Researcher: The target is a cyanoglobin family protein from Hydrogenobacter: MRRYILGTLALLASAGFMLSSCGGSSSAQSPFERLGGEAGIRKVVDDAVPCLATDPNIGIFFRGLSADSLERIKVCLTKQLCAAAGGPCTFPTTITYTSPVDGVQRTFTCRPMRAAHQGMVGPDGKGIANDDVDSFKACVQKSMQKNGVPDDLQQAVLNILESQRNDVVDDRNK

The starting minibinder is: MRKYFKLLKEAVKDPKTKELFVEFLKKNGGGNLFKVLKEDDPEDSFDFSDEWLKKIWKEFQKFLKEKKKQ

Co-folded model of the target and the binder:
Amino acid sequence: MRRYILGTLALLASAGFMLSSCGGSSSAQSPFERLGGEAGIRKVVDDAVPCLATDPNIGIFFRGLSADSLERIKVCLTKQLCAAAGGPCTFPTTITYTSPVDGVQRTFTCRPMRAAHQGMVGPDGKGIANDDVDSFKACVQKSMQKNGVPDDLQQAVLNILESQRNDVVDDRNK
Amino acid sequence: MRKYFKLLKEAVKDPKTKELFVEFLKKNGGGNLFKVLKEDDPEDSFDFSDEWLKKIWKEFQKFLKEKKKQ
């Protein structure tokens, strides 16, 4: 039995030529590109952090975090949004970051949402709650508004964040 | 492994002390610390500032003394 999908690959090669013809125009408006690429997403993440860290619901989960830990969170979230917005990223992934403490480059493996968030201790002893996810979305939305992100794109990003709710909210809070 | 992280990790091996640490964290924040203490990655100790871990250790010891009076 033939094990190759050369007929499909040939169509992809033809589509590749057509995509090459259309790629610059039609692909330039992906959500990733409209957000300003990875750098634009990082700016939204950076500008969201002060809101998150002082939020009465989710802020307690940021207490005590080192500067390196905050940098890793920012890079990991940027990669996640890059991937979900149609950018050239994968998630989970291993990242490189520069330590804000000593300037040394380090690697870190970003964890899947469930593994990263289950088992924390919140004010009720049950970890991350729905109110914390609501606060996260609100802070990210404020950052997108500050950065001039159009309303339709704001909704697209909020939908990406909403899709993570079940994995982020502690099972004890469901 | 950092001194105060190691002290907390050893302390929460005892089931009663672990239970009291959860109660402590509900009042004091730092709920990600509990999750990190349970994990076997030695790099996790660097998720928290040493100054903050020292503060948490000292305040947890005070909390334990207050619980013994009850």

All structures and binding effects here are computed predictions, not laboratory measurements.

Would the binder with G31A and F48W bind more weakly or more strongly than the starting design?

Modeller: Far more weakly, most likely. In the starting binder's loops, G31 makes a backbone hydrogen bond with target V121, and F48 rests against target G64 and L65. The variant has no reliable pose. Either larger residue might crowd its site, but their effects can't be separated. The starting design remains the incumbent, our best so far.

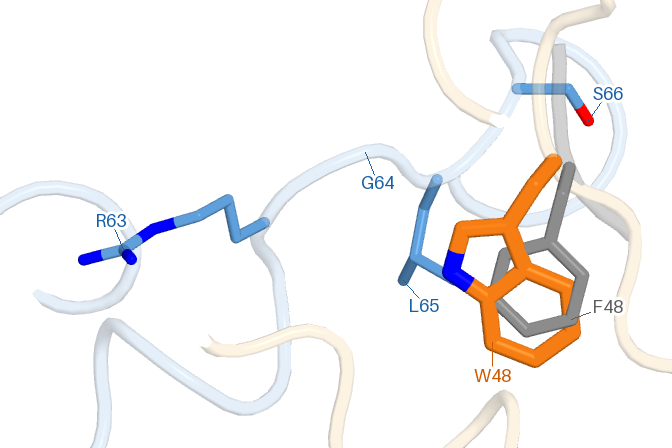
F48W beside target R63 to S66, with the old side chain gray, the new one orange and target residues blue. Only one of the repeated predictions is pictured each time, with dashes for its possible hydrogen bonds; only those that persist from model to model count as bonds in the text.

Researcher: What is the impact of K26R with F46I?

Modeller: Predicted binding strength decreases. In the binder's second helix, arginine keeps lysine's contacts with target P123, D124 and G125, and adds a hydrogen bond to the P123 backbone. Loop residue F46 only grazes target R72, whereas isoleucine meets L65 and I73. These apparent gains don't explain the decline, and the incumbent stays.

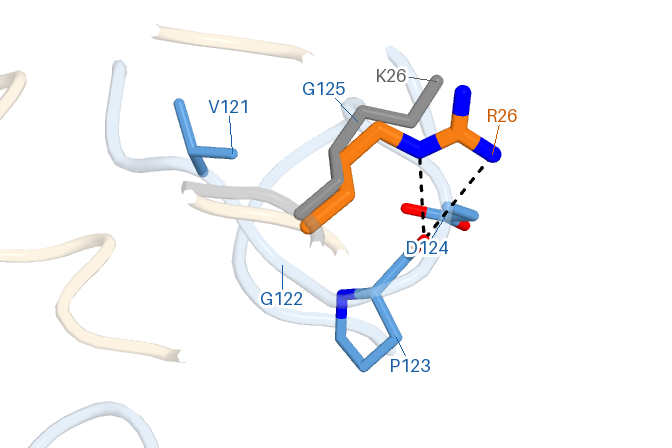
K26R beside target V121 to G125.

Researcher: With K35I and D47E, would the binder hold on more firmly?

Modeller: No, much less firmly, by prediction. K35, in the binder's third helix, hydrogen-bonds to the backbone of target A115 and Q118 and lies along A116 and Q118 to M120. Loop residue D47 bonds with target S66 and forms a salt bridge with R72. No dependable pose emerges for this candidate. Isoleucine can't make lysine's side-chain bonds, and glutamate's extra length may fit poorly.

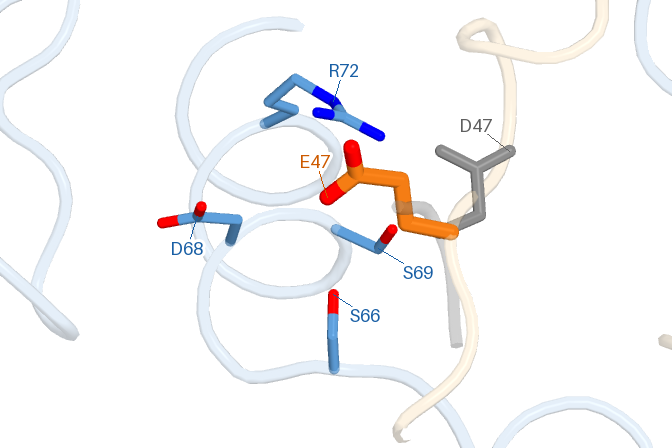
D47E near target S66, D68, S69 and R72.

Researcher: I'm tempted to drop N32R with D44Y. Would I miss a better binder?

Modeller: Yes, keep it; it is predicted to bind better. In the third helix, N32 touches target M120, while the longer arginine also reaches L65. Loop residue D44 has no steady partner, but tyrosine lies against target F108 and R111 and hydrogen-bonds to R111. The added coverage plausibly outweighs a lost backbone bond between binder S49 and target G64. Both substitutions enter the incumbent.

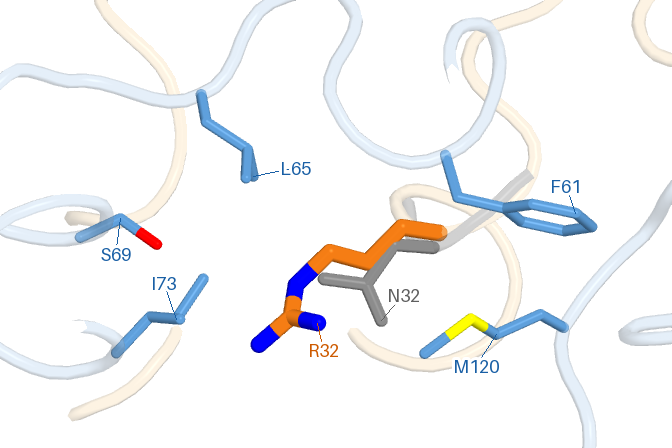
N32R among target F61, L65, S69, I73 and M120.

Researcher: Do K26H and G31I weaken or strengthen binding?

Modeller: They weaken it sharply in the prediction, leaving no trustworthy pose. Histidine replaces the lysine lying along target P123 to G125, and branched isoleucine replaces the glycine bonded to V121. Crowding at that close backbone approach is a possible cause, though histidine could contribute.

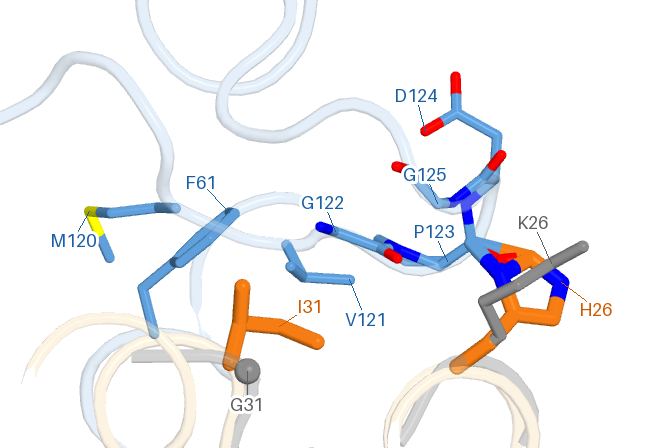
K26H and G31I near target F61 and M120 to G125.

Researcher: Would the K35W and D47T variant bind more weakly than the incumbent, or more strongly?

Modeller: More weakly, most likely. Tryptophan touches only target A116, giving up lysine's bonds to the A115 and Q118 backbone. Threonine keeps the backbone bonds with target S66, but loses S69 and exchanges the R72 salt bridge for a hydrogen bond. New contacts elsewhere, including a salt bridge from binder E43 to R72, apparently don't compensate.

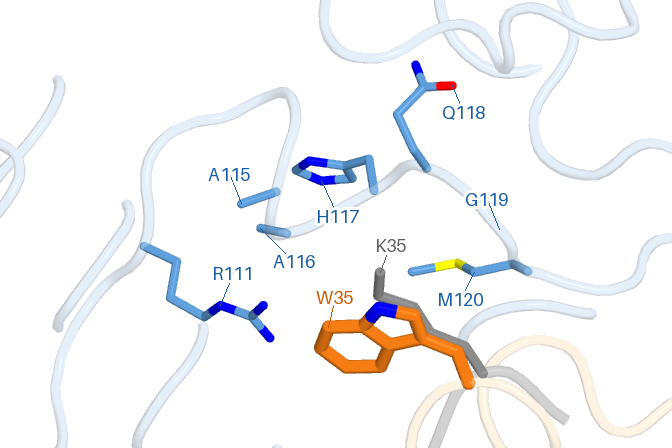
K35W beside target R111 and A115 to M120.

Researcher: How do K26L and S49D affect binding strength?

Modeller: It is expected to increase. Leucine only brushes target V121 to G125, a looser contact than lysine's. In the binder's loop, S49 scarcely meets the target, whereas D49 restores the backbone bond with G64. Binder R32 also bonds to the backbone of target F61, and binder E43 pairs with target strand residue T109, although V22 and Y44 lose some contacts. Better seating of the loop may explain the gain, but neither substitution can take sole credit. Both carry forward.

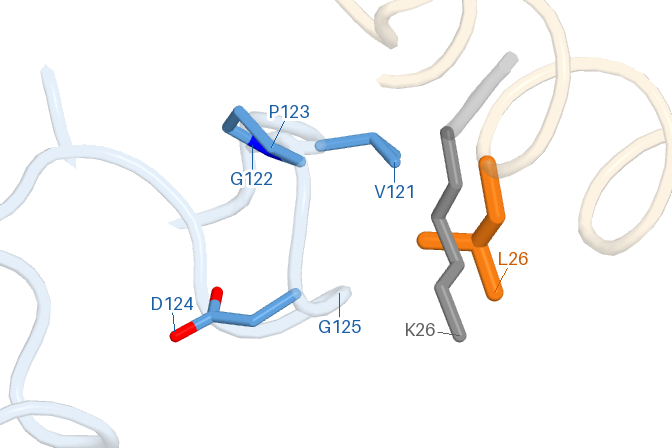
K26L beside target V121 to G125.

Researcher: Would F34W with K35F give a firmer hold?

Modeller: No, the modelled hold is far weaker. Tryptophan, in the third helix, touches target V121 just as F34 does. Phenylalanine at 35 meets target A116 and M120 but can't supply lysine's hydrogen bonds. Binder R32 and E43 also lose their bonds to F61 and T109. I suspect the missing lysine, though this pair doesn't isolate it.

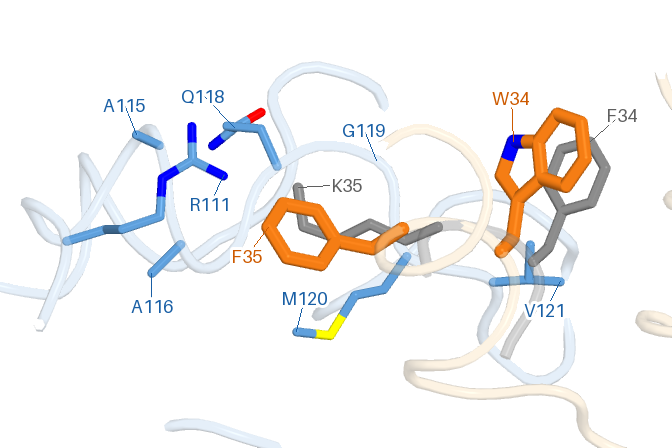
K35F and F34W near target R111, A115, A116 and Q118 to V121.

Researcher: If I leave Y44W off the panel, do I miss a better binder?

Modeller: Yes, its predicted binding is better. By now the binder's tyrosine rests against target T109 and R111, and tryptophan keeps the same partners. Its broader ring may cover the threonine and the arginine's long side chain more fully, though no new contact accounts for the gain. W44 joins the incumbent.

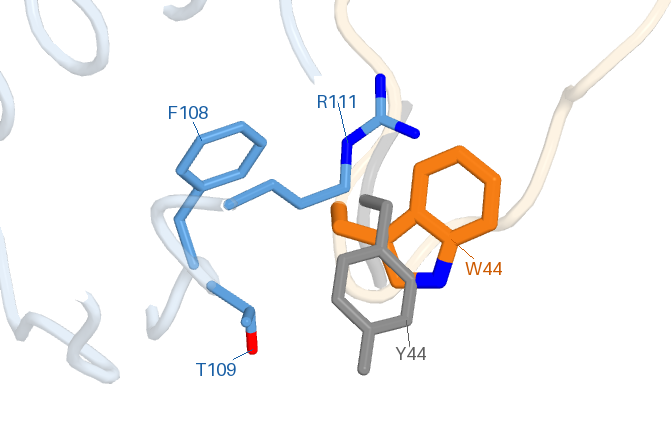
Y44W beside target F108, T109 and R111.

Researcher: Does D47V strengthen or weaken binding?

Modeller: It weakens computed binding greatly. Valine preserves the backbone bonds to target S66 and S69, but loses those made by aspartate's side chain. Binder E43 and W44 also let go of target T109, and S45 of R72. The carboxylate seems to help position this whole loop.

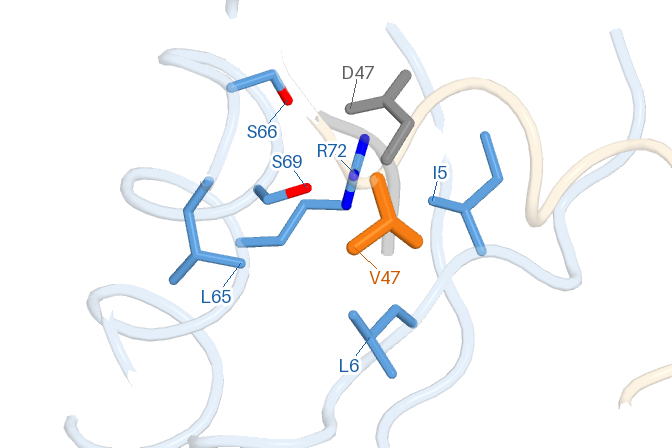
D47V with target I5, L6, L65, S66, S69 and R72.

Researcher: Would a variant with N28D and E39I be weaker or stronger?

Modeller: Much weaker, most likely. N28, in the binder's second helix, has only glancing contact with target R63, while E39, in the third, forms a salt bridge with R111. No convincing pose is found. Isoleucine removes a charge that may also offset repulsion between binder K35 and R111, but N28D could share responsibility.

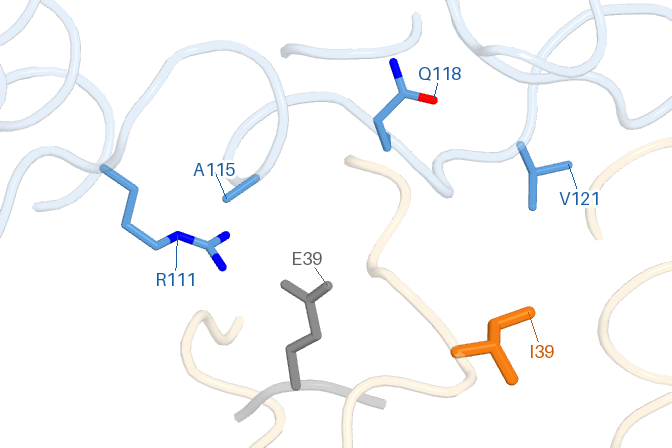
E39I, laid onto the earlier design's pose, near target R111, A115, Q118 and V121.

Researcher: What does S45F do to binding strength?

Modeller: Predicted strength falls steeply. Phenylalanine keeps this loop residue's backbone bond to target R72 and adds contact with F108. However, its binder neighbours E43 and W44 lose their hold on target T109. Fitting the ring in probably displaces the loop from that strand.

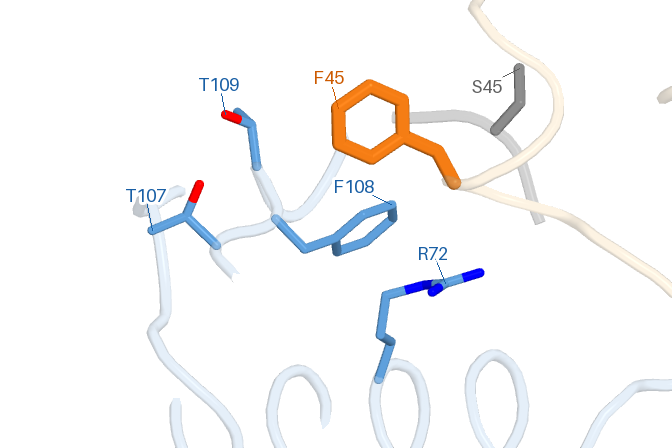
S45F near target R72 and T107 to T109.

Researcher: Would choosing G31A and D47M tighten the grip?

Modeller: No, the predicted grip is much looser. Alanine keeps the bond with target V121 and adds contact with I60 and F61. Methionine reaches target L65, but sacrifices aspartate's side-chain bonds to S66 and S69. Meanwhile, binder L25 and L26 slip off target V121 and D124. The new hydrophobic contacts seem to come at the expense of the existing fit.

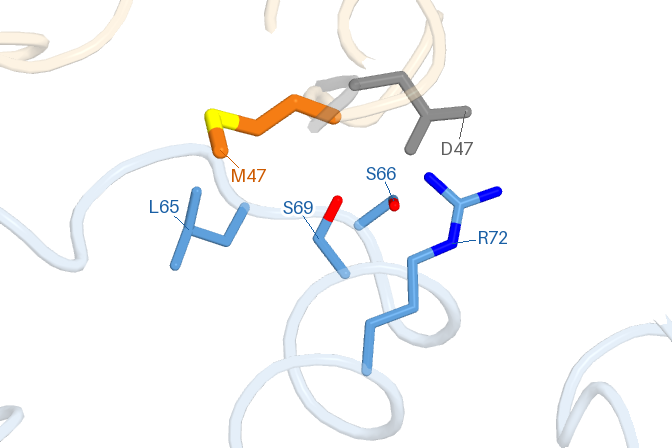
D47M beside target L65, S66, S69 and R72.

Researcher: Would dropping G31P cost me a better binder?

Modeller: No, drop it; modelled binding declines heavily. Proline retains the V121 backbone bond and touches target I60, F61, V121 and G122. Yet binder L25 and L26 again lose V121 and D124, and W44 loses T109. This single substitution suggests the loop needs glycine's small size or backbone freedom.

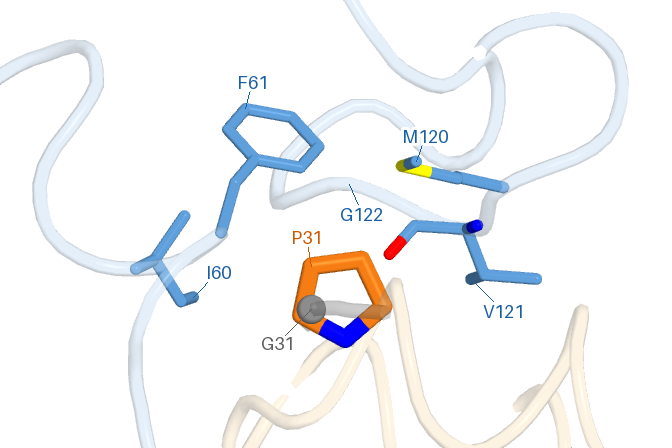
G31P among target I60, F61 and M120 to G122.

Researcher: Does K35D weaken the interaction or strengthen it?

Modeller: It weakens it severely, according to the prediction. Aspartate removes the like-charge pairing with target R111, but makes no steady target contact. Lysine's backbone partners, A115 and Q118, are lost, as is its contact along A116 to M120. Its reach and hydrogen-bond-donating tip evidently matter more than the nearby repulsion.

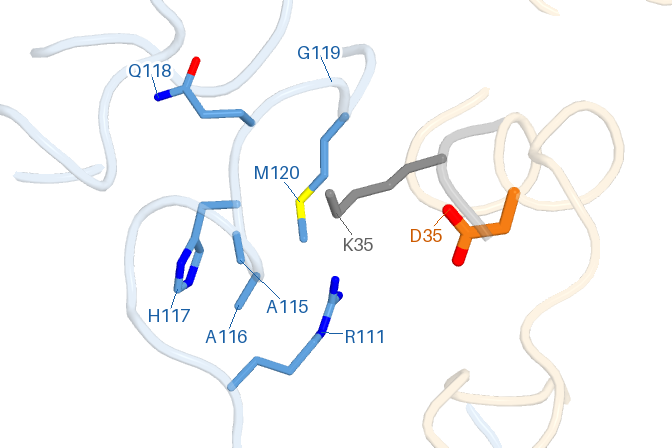
K35D beside target R111 and A115 to M120.

Researcher: Would G29Y with E43L bind more strongly or more weakly?

Modeller: Far more weakly, most likely. Binder loop residue G29 only skims target I60 and R63, and E43 pairs backbone to backbone with T109. The candidate yields no reliable pose. Tyrosine may disturb the glycine-rich turn, or leucine may unsettle the other loop; I can't tell which.

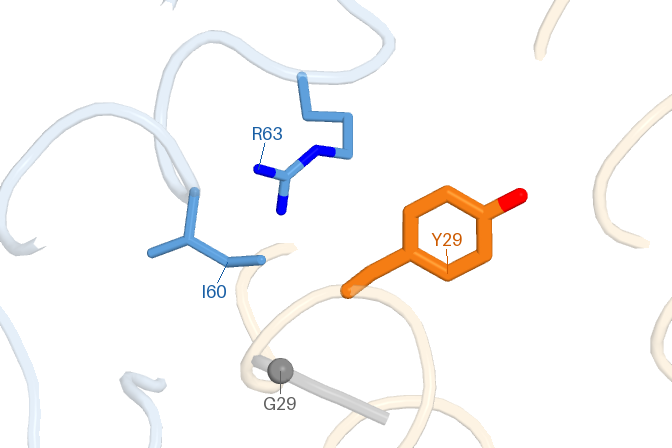
G29Y near target I60 and R63.

Researcher: Which design is best overall, and what does this target want?

Modeller: The best carries K26L, N32R, D44W and S49D, and is predicted to bind far better than the starting design: MRKYFKLLKEAVKDPKTKELFVEFLLKNGGGRLFKVLKEDDPEWSFDFDDEWLKKIWKEFQKFLKEKKKQ

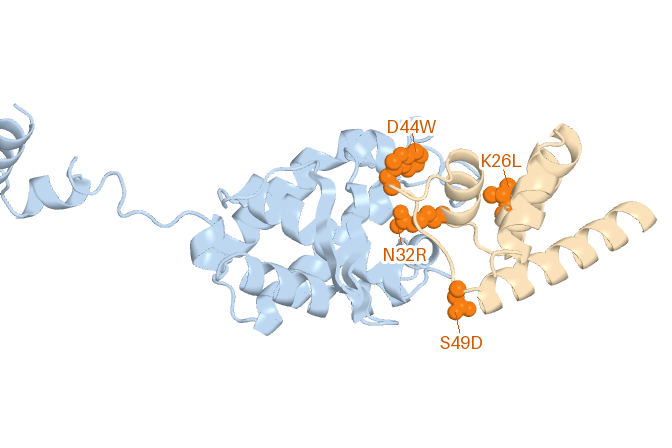
The final complex, with the target pale blue, the binder pale orange and side chains that differ from the start as orange spheres.

Modeller: The predictions favor a close fit to the target's exposed loops. At target A115 to V121, that means glycine at binder position 31, lysine's long, hydrogen-bond-donating side chain at 35, and hydrophobic L25 and F34 against V121. Binder R32 links target F61 and M120, while E39 pairs with R111.

In the binder's long loop, they favor a broad aromatic at 44 against target T109 and R111, small serine at 45, and aspartate at 47 for target S66 and S69. Binder F46 lies against target I73 and F108, and F48 and W52 cover R63 to L65. Backbone bonds from binder positions 43 and 49 secure the loop to T109 and G64. L26 and D49 are supported only as a pair.

The predictions argue against enlarging G31, putting a bulky ring at 45, or replacing K35 or D47. Extra hydrophobic contact tends not to pay when it costs side-chain hydrogen bonds or shifts neighbouring residues off the target.